Researcher: The target is the flagellar assembly protein FliW.

Target sequence: MTRLTFLAPPFGLADTDFELAAVDGAPGLLALRAASGDARLYLLDASLHLPGYHPIVPRIDLDELGDPEPAVYVVVNPSAAPTTVNLQAPIVVAADGRARQTILDRGDWPLRAPLAEVLAAA

Starting minibinder: SKKEDQLLDELLALVKNPKATKKEFEKVGNKFFDELNDDPRIDRATFVSAFVFIAEYMVQQKKYDKKKIREGVMFLFEIFHDYAKQQ

Computed backbone of the complex, before any changes:
């Protein structure tokens, strides 16, 4: 498990302190769980599963994060049919564990991209 | 359970088989869904799509330890159950 501290809560949540947990049998699929509360998100590691996904993160967000090359995760929404991922608002994580959910203003990235289509393109 | 263990053996055989097809993984994913899902809010097609994704990735990465495969399947059910509870 890795501790993440969000500079501002992920969209729709109130918590800023999270634990990021992985499972060996599902590489690159992670649970983001609030440290004190019930809030949860599920993430896909973009560097592992989306090698063609190179979002231009707004400079102001990188400056606040203090890391010019953060790790990139996309939020998985398994409740939709089909399952979608949010390519427009990735979560970016600095090497020291500070994190932010950013909104991309370049590249026309979809908010609800069907997971199967995204994985087939990778 | 006994059926769960049999399905894990079936999945492991597919993961080890370099000629395994997407349709074969879909069939096993449906079997896991039939055997293990007790929540009517979880959509079969959505679950099976995610299941096939993980299984195909395990083939590419040569990660075919039965214990790890079990953890991955159970993690998928955890995600889908948890999301269904939150609505």
């Amino acid at each position: 498990m890795t501790r993440l501290t969000f500079l501002a809560p992920p969209f729709g949540l109130a918590d800023t302190d999270f634990e990021l947990a992985a499972v060996d049998g599902a590489p690159g699929l992670l649970a983001l769980r609030a440290a004190s509360g019930d809030a949860r998100l599920y993430l896909l590691d973009a560097s592992l599963h989306l090698p063609g996904y190179h979002p231009i993160v707004p400079r102001i967000d990188l400056d606040e994060l203090g890391d010019p090359e953060p790790a990139v995760y996309v939020v998985v929404n398994p409740s939709a049919a089909p399952t979608t991922v949010n390519l427009q608002a990735p979560i970016v994580v600095a090497a020291d564990g500070r994190a932010r959910q950013t909104i991309l203003d370049r590249g026309d990235w979809p908010l609800r991209a069907p997971l199967a289509e995204v994985l087939a393109a990778a | 359970s006994k059926k769960e263990d049999q399905l894990l053996d079936e999945l492991l055989a597919l993961v080890k088989n370099p000629k395994a097809t997407k349709k074969e993984f879909e069939k096993v994913g449906n079997k896991f869904f039939d055997e293990l899902n007790d929540d009517p809010r979880i959509d079969r097609a959505t679950f099976v799509s995610a299941f096939v994704f993980i299984a195909e990735y395990m083939v590419q990465q040569k990660k075919y330890d039965k214990k790890k495969i079990r953890e991955g399947v159970m993690f998928l059910f955890e995600i889908f159950h948890d999301y269904a509870k939150q609505q």

Modeller: Both the structures and the changes in binding are computational predictions, not measurements.

Researcher: What does F80->Y do in the binder's fourth helix?

Modeller: It leaves predicted binding about the same. Either ring rests against target P78, and the tyrosine adds a hydrogen bond to target T83 with no evident benefit. The starting design remains our reference.

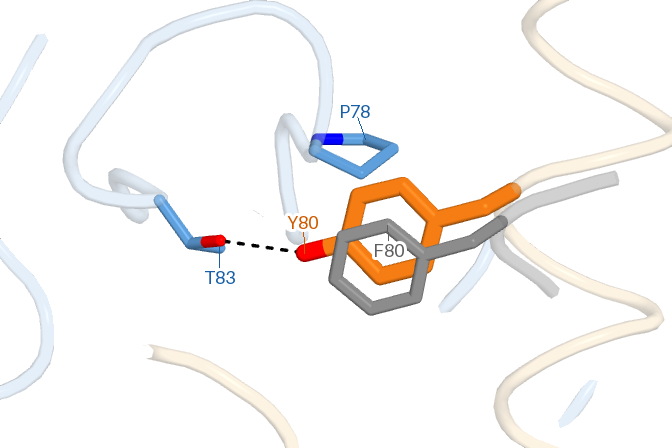
F80->Y beside target P78 and T83, with the old side chain gray, the new one orange and target residues blue. In every panel, a dashed line is a polar contact in that particular model; the text follows the consensus of the predictions, so the two can differ.

Researcher: And Y57->M, in the third helix?

Modeller: It is predicted to be tolerated, with no gain, so the reference stands. Methionine keeps the tyrosine's contacts with target P27 and H49 and also reaches A26, suggesting that this patch does not require an aromatic ring.

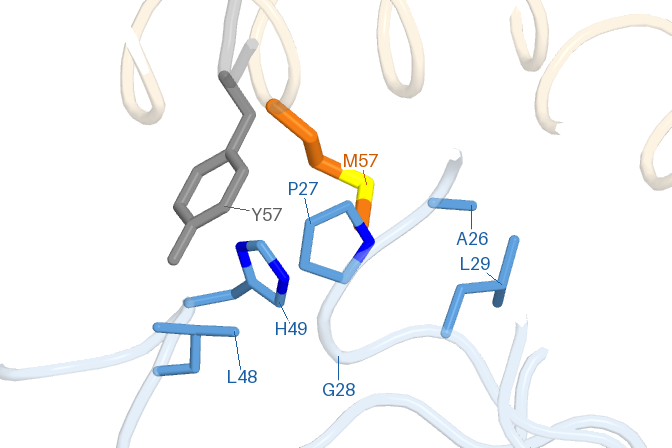
Y57->M among target residues including A26, P27 and H49.

Researcher: How does F80->I fare?

Modeller: This variant is expected to be a weaker binder and is dropped. The phenylalanine lies against target P78, but the isoleucine variant cannot be placed reliably on FliW, so there are no new contacts to explain the loss.

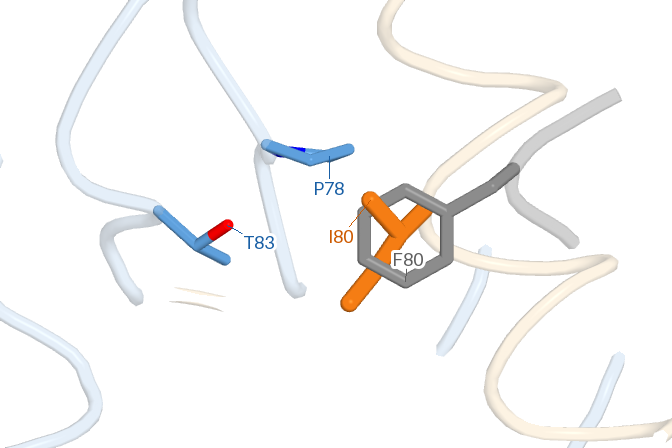
F80->I with target P78 and T83.

Researcher: What about E56->Q/Q60->K, both in the third helix?

Modeller: The pair is predicted to boost binding and becomes the reference. Neither position touches FliW consistently, before or after. Elsewhere, binder M58 gains contact with target G25 and P27, and binder E71 no longer sits near the similarly charged target D24. The mutations make the binder more positive and may act indirectly, but neither can be credited alone.

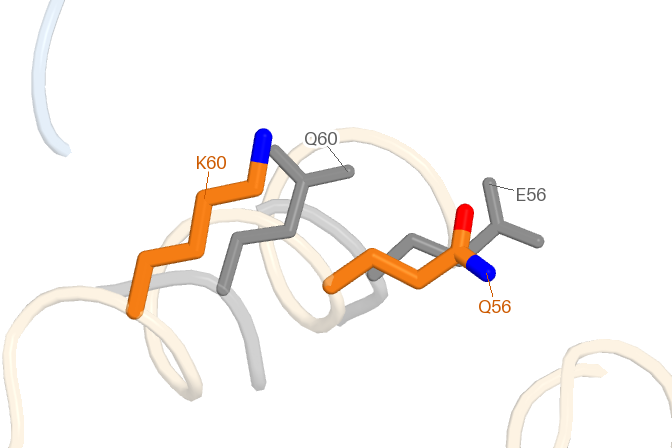
E56->Q/Q60->K, with no target residue near enough to draw.

Researcher: What happens with F80->M on that background?

Modeller: It is predicted to diminish binding, so F80 stays. Methionine still meets target P78, but binder T46 loses touch with target T83, binder M58 leaves target P27, and binder E71 is again near target D24. The cost may lie in those wider shifts.

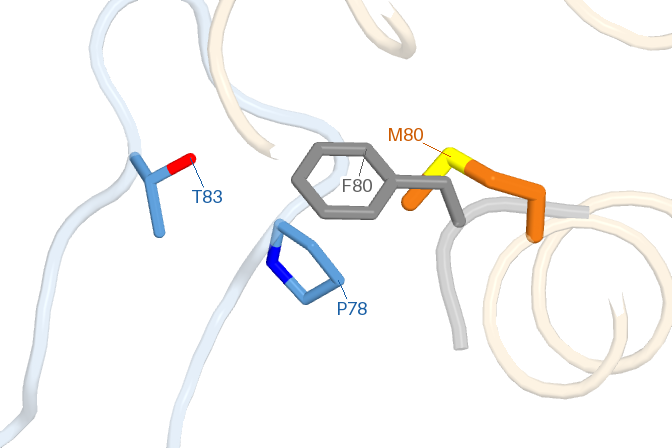
F80->M next to target P78 and T83.

Researcher: And Y57->I?

Modeller: That brings a predicted gain and is carried forward. In the reference, tyrosine touches target P27, L48 and H49; isoleucine touches A26 and H49, while binder Q61 takes up the contact with target P27. Some contacts disappear, including binder F53 with target H49. Since methionine was neutral earlier, the compact branched shape may matter more than simply removing the ring.

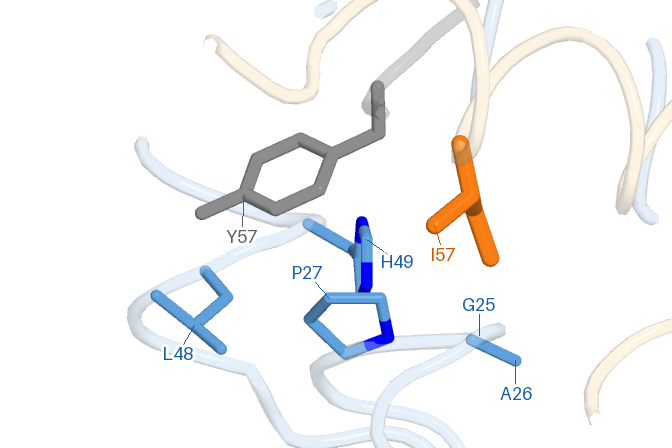
Y57->I amid target G25, A26, P27, L48 and H49.

Researcher: What does G72->H do in the fourth helix?

Modeller: It is predicted to be severely damaging and is set aside. The glycine only grazes target G25, and the histidine variant has no dependable bound arrangement. A plausible inference is that the helix passes too close to this target loop to fit a ring.

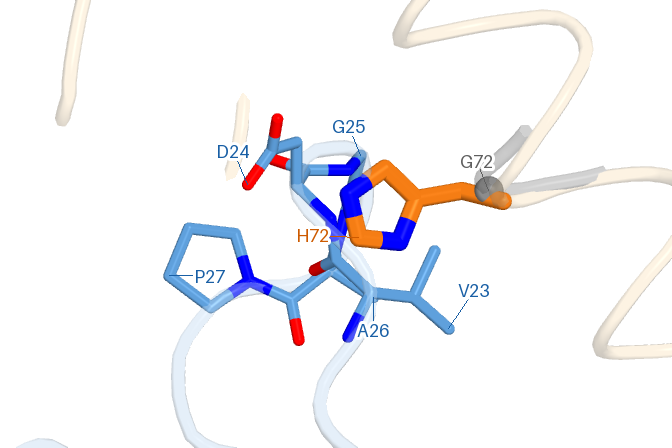
G72->H overlaid on the earlier design's pose, beside target V23 through P27.

Researcher: How about D82->I, further along that helix?

Modeller: The predicted loss is large, so D82 stays. Aspartate forms a salt bridge with target R40 and a hydrogen bond with target Y42. An isoleucine side chain can make neither, which probably matters, although the variant's placement is uncertain.

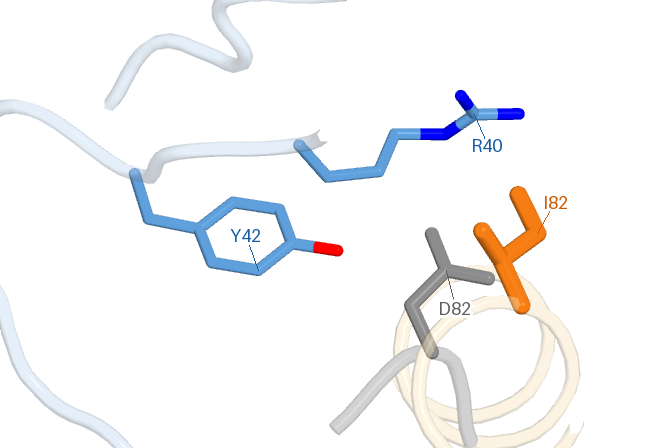
D82->I with target R40 and Y42.

Researcher: And D82->R?

Modeller: This too is expected to be a much weaker binder than the reference, and it is not kept. No trustworthy complex emerges, but replacing the aspartate's negative charge with a positive one could turn attraction to target R40 into repulsion.

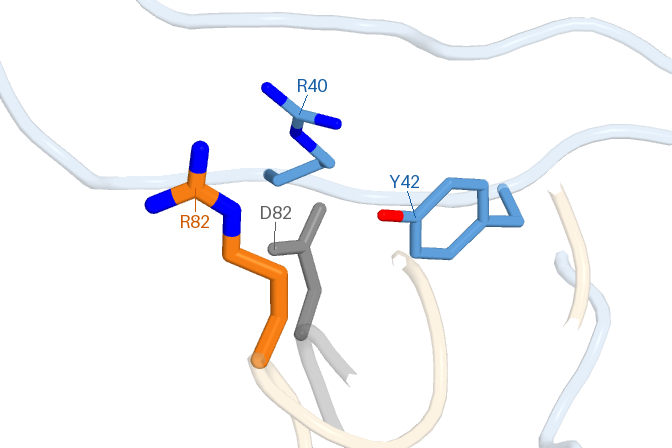
D82->R with target R40 and Y42.

Researcher: What about K63->V, in the loop between the third and fourth helices?

Modeller: It is predicted to boost binding greatly, making this the reference. Lysine has no lasting partner on FliW, whereas valine settles against target P27. Binder F53 also gains target L29, and binder Q61 gains target L48. A short nonpolar side chain likely suits the proline ring better than a long, charged one.

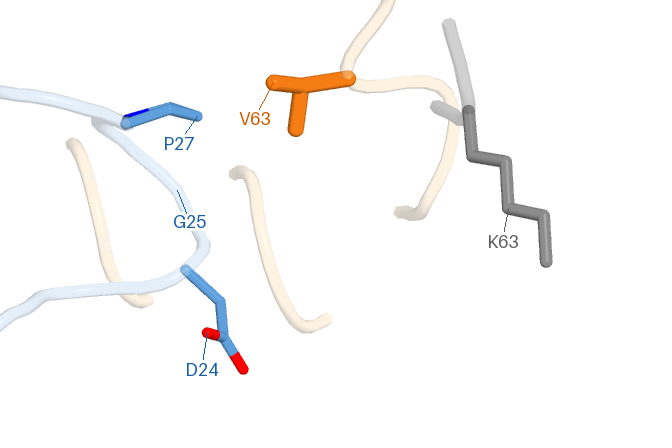
K63->V near target D24, G25 and P27, with the old binder overlaid on the new pose.

Researcher: What does K68->A do in the fourth helix?

Modeller: Predicted binding is essentially unchanged, and K68 is retained. Both residues touch target D24. Despite its opposite charge, the lysine makes no salt bridge there, which may be why alanine serves about equally well.

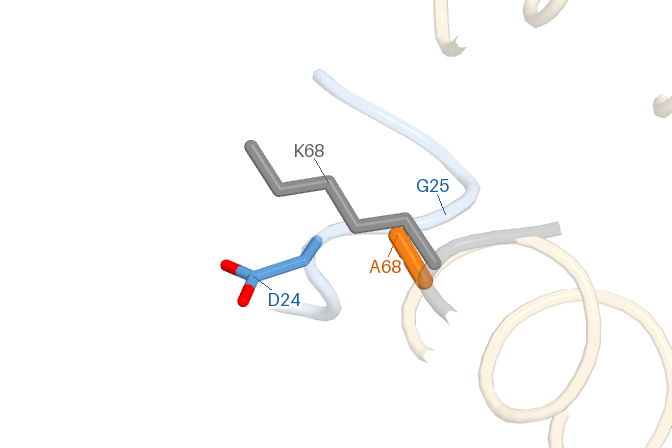
K68->A beside target D24 and G25.

Researcher: And F80->G?

Modeller: It is predicted to be tolerated, though the reference does not change. Glycine gives up the contact with target P78, and binder F75 loses target L30. Meanwhile, binder S49 gains hydrogen bonding to target T83 and binder Q56 reaches target A116, possibly offsetting those losses.

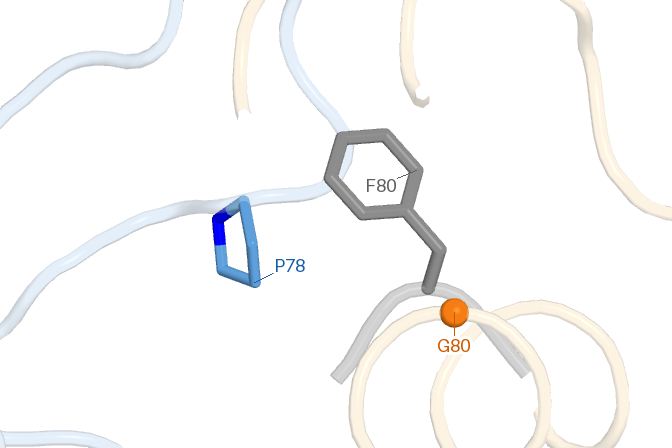
F80->G with target P78.

Researcher: How does F53->V fare in the third helix?

Modeller: This variant is expected to be a stronger binder and takes over as the reference. Phenylalanine touches target L29, L44, L115 and L119; valine keeps L115 and adds A116. Binder T46 and S49 now meet target A80 and A81, respectively, and binder Q56 hydrogen-bonds to the backbone of target A116. The smaller hydrophobic residue may let the rest of the helix sit more snugly.

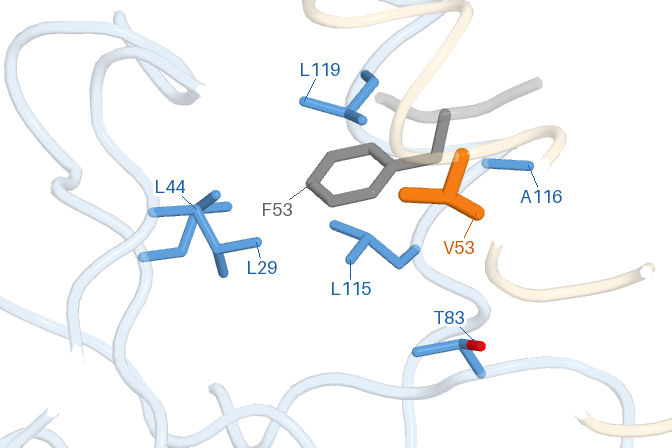
F53->V among target residues including L29, L44, L115, A116 and L119.

Researcher: What about D82->P?

Modeller: It is predicted to diminish binding, so aspartate stays. Proline makes no persistent contact with FliW, forfeiting the salt bridge to target R40 and the hydrogen bond to target Y42. It may also distort the binder's helix.

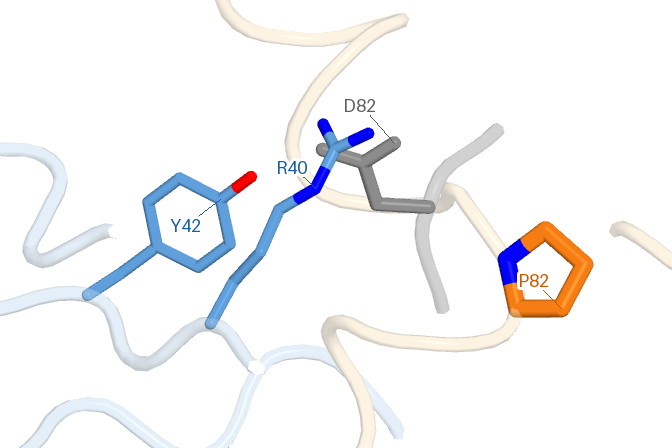
D82->P with target R40 and Y42.

Researcher: And G72->A?

Modeller: That gives a predicted loss, and glycine is kept. Glycine just brushes target V23 and G25, while alanine sits against G25. Binder I54 and V63 gain contacts, but binder F75 loses target L30. Together with the histidine result, this suggests that even a methyl group crowds the site.

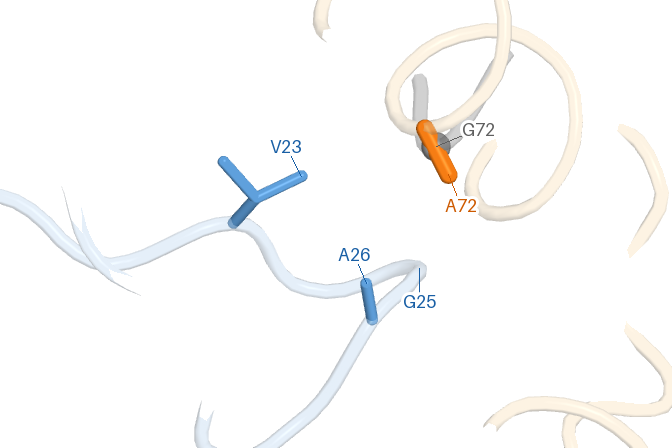
G72->A beside target V23, G25 and A26.

Researcher: What does F80->M do in the current reference?

Modeller: Here it is predicted to be advantageous and is adopted. Methionine preserves the phenylalanine's contact with target P78, while binder S49 meets target P82, and binder S49 and A50 gain hydrogen bonds to target T83. The same mutation was unfavorable before binder positions 53, 57 and 63 changed, so its flexible side chain may help only once the neighboring helix sits differently.

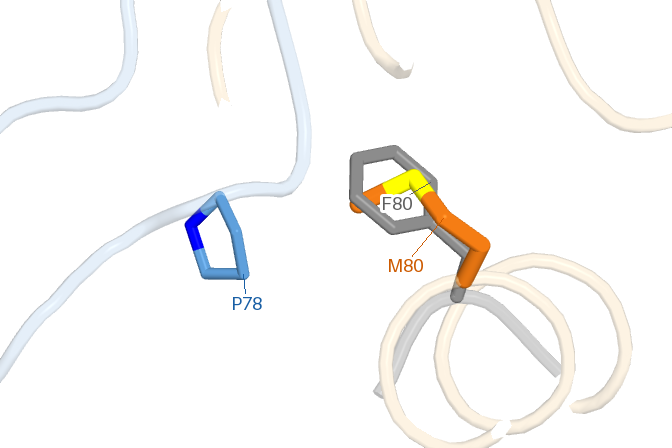
F80->M with target P78.

Researcher: Which design is best overall?

Modeller: The one carrying F53->V/E56->Q/Y57->I/Q60->K/K63->V/F80->M. It is expected to be a far stronger binder than the start, and its interface is predicted with confidence.

Final sequence: SKKEDQLLDELLALVKNPKATKKEFEKVGNKFFDELNDDPRIDRATFVSAFVVIAQIMVKQKVYDKKKIREGVMFLFEIMHDYAKQQ

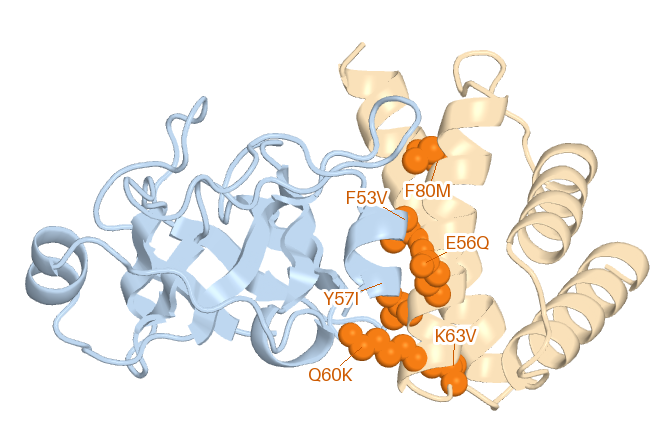
The final complex, with FliW pale blue, the binder pale orange and side chains that differ from the start as orange spheres.

Researcher: What does FliW want from a binder, then?

Modeller: The predictions favor compact hydrophobic side chains along the binder's third helix and the following loop: V53 against target L115 and A116, I57 between the target's A26 and H49, and V63 against target P27. Nearby, the binder's polar S49 and Q56 hydrogen-bond to the target backbone.

On the fourth helix, binder F75, I79 and Y83 cover a largely nonpolar surface including target L29, Y42 and P78, while binder E78 pairs with target R33 and R40, though no variant tests these positions. Aspartate is favored at binder position 82, where it keeps its hydrogen bond to target Y42 in the final design, although the salt bridge to target R40 no longer appears.

The predictions argue against replacing that aspartate with isoleucine, arginine or proline, and against adding a side chain at binder G72. Binder position 80 depends on its surroundings, with methionine favored only in the later background.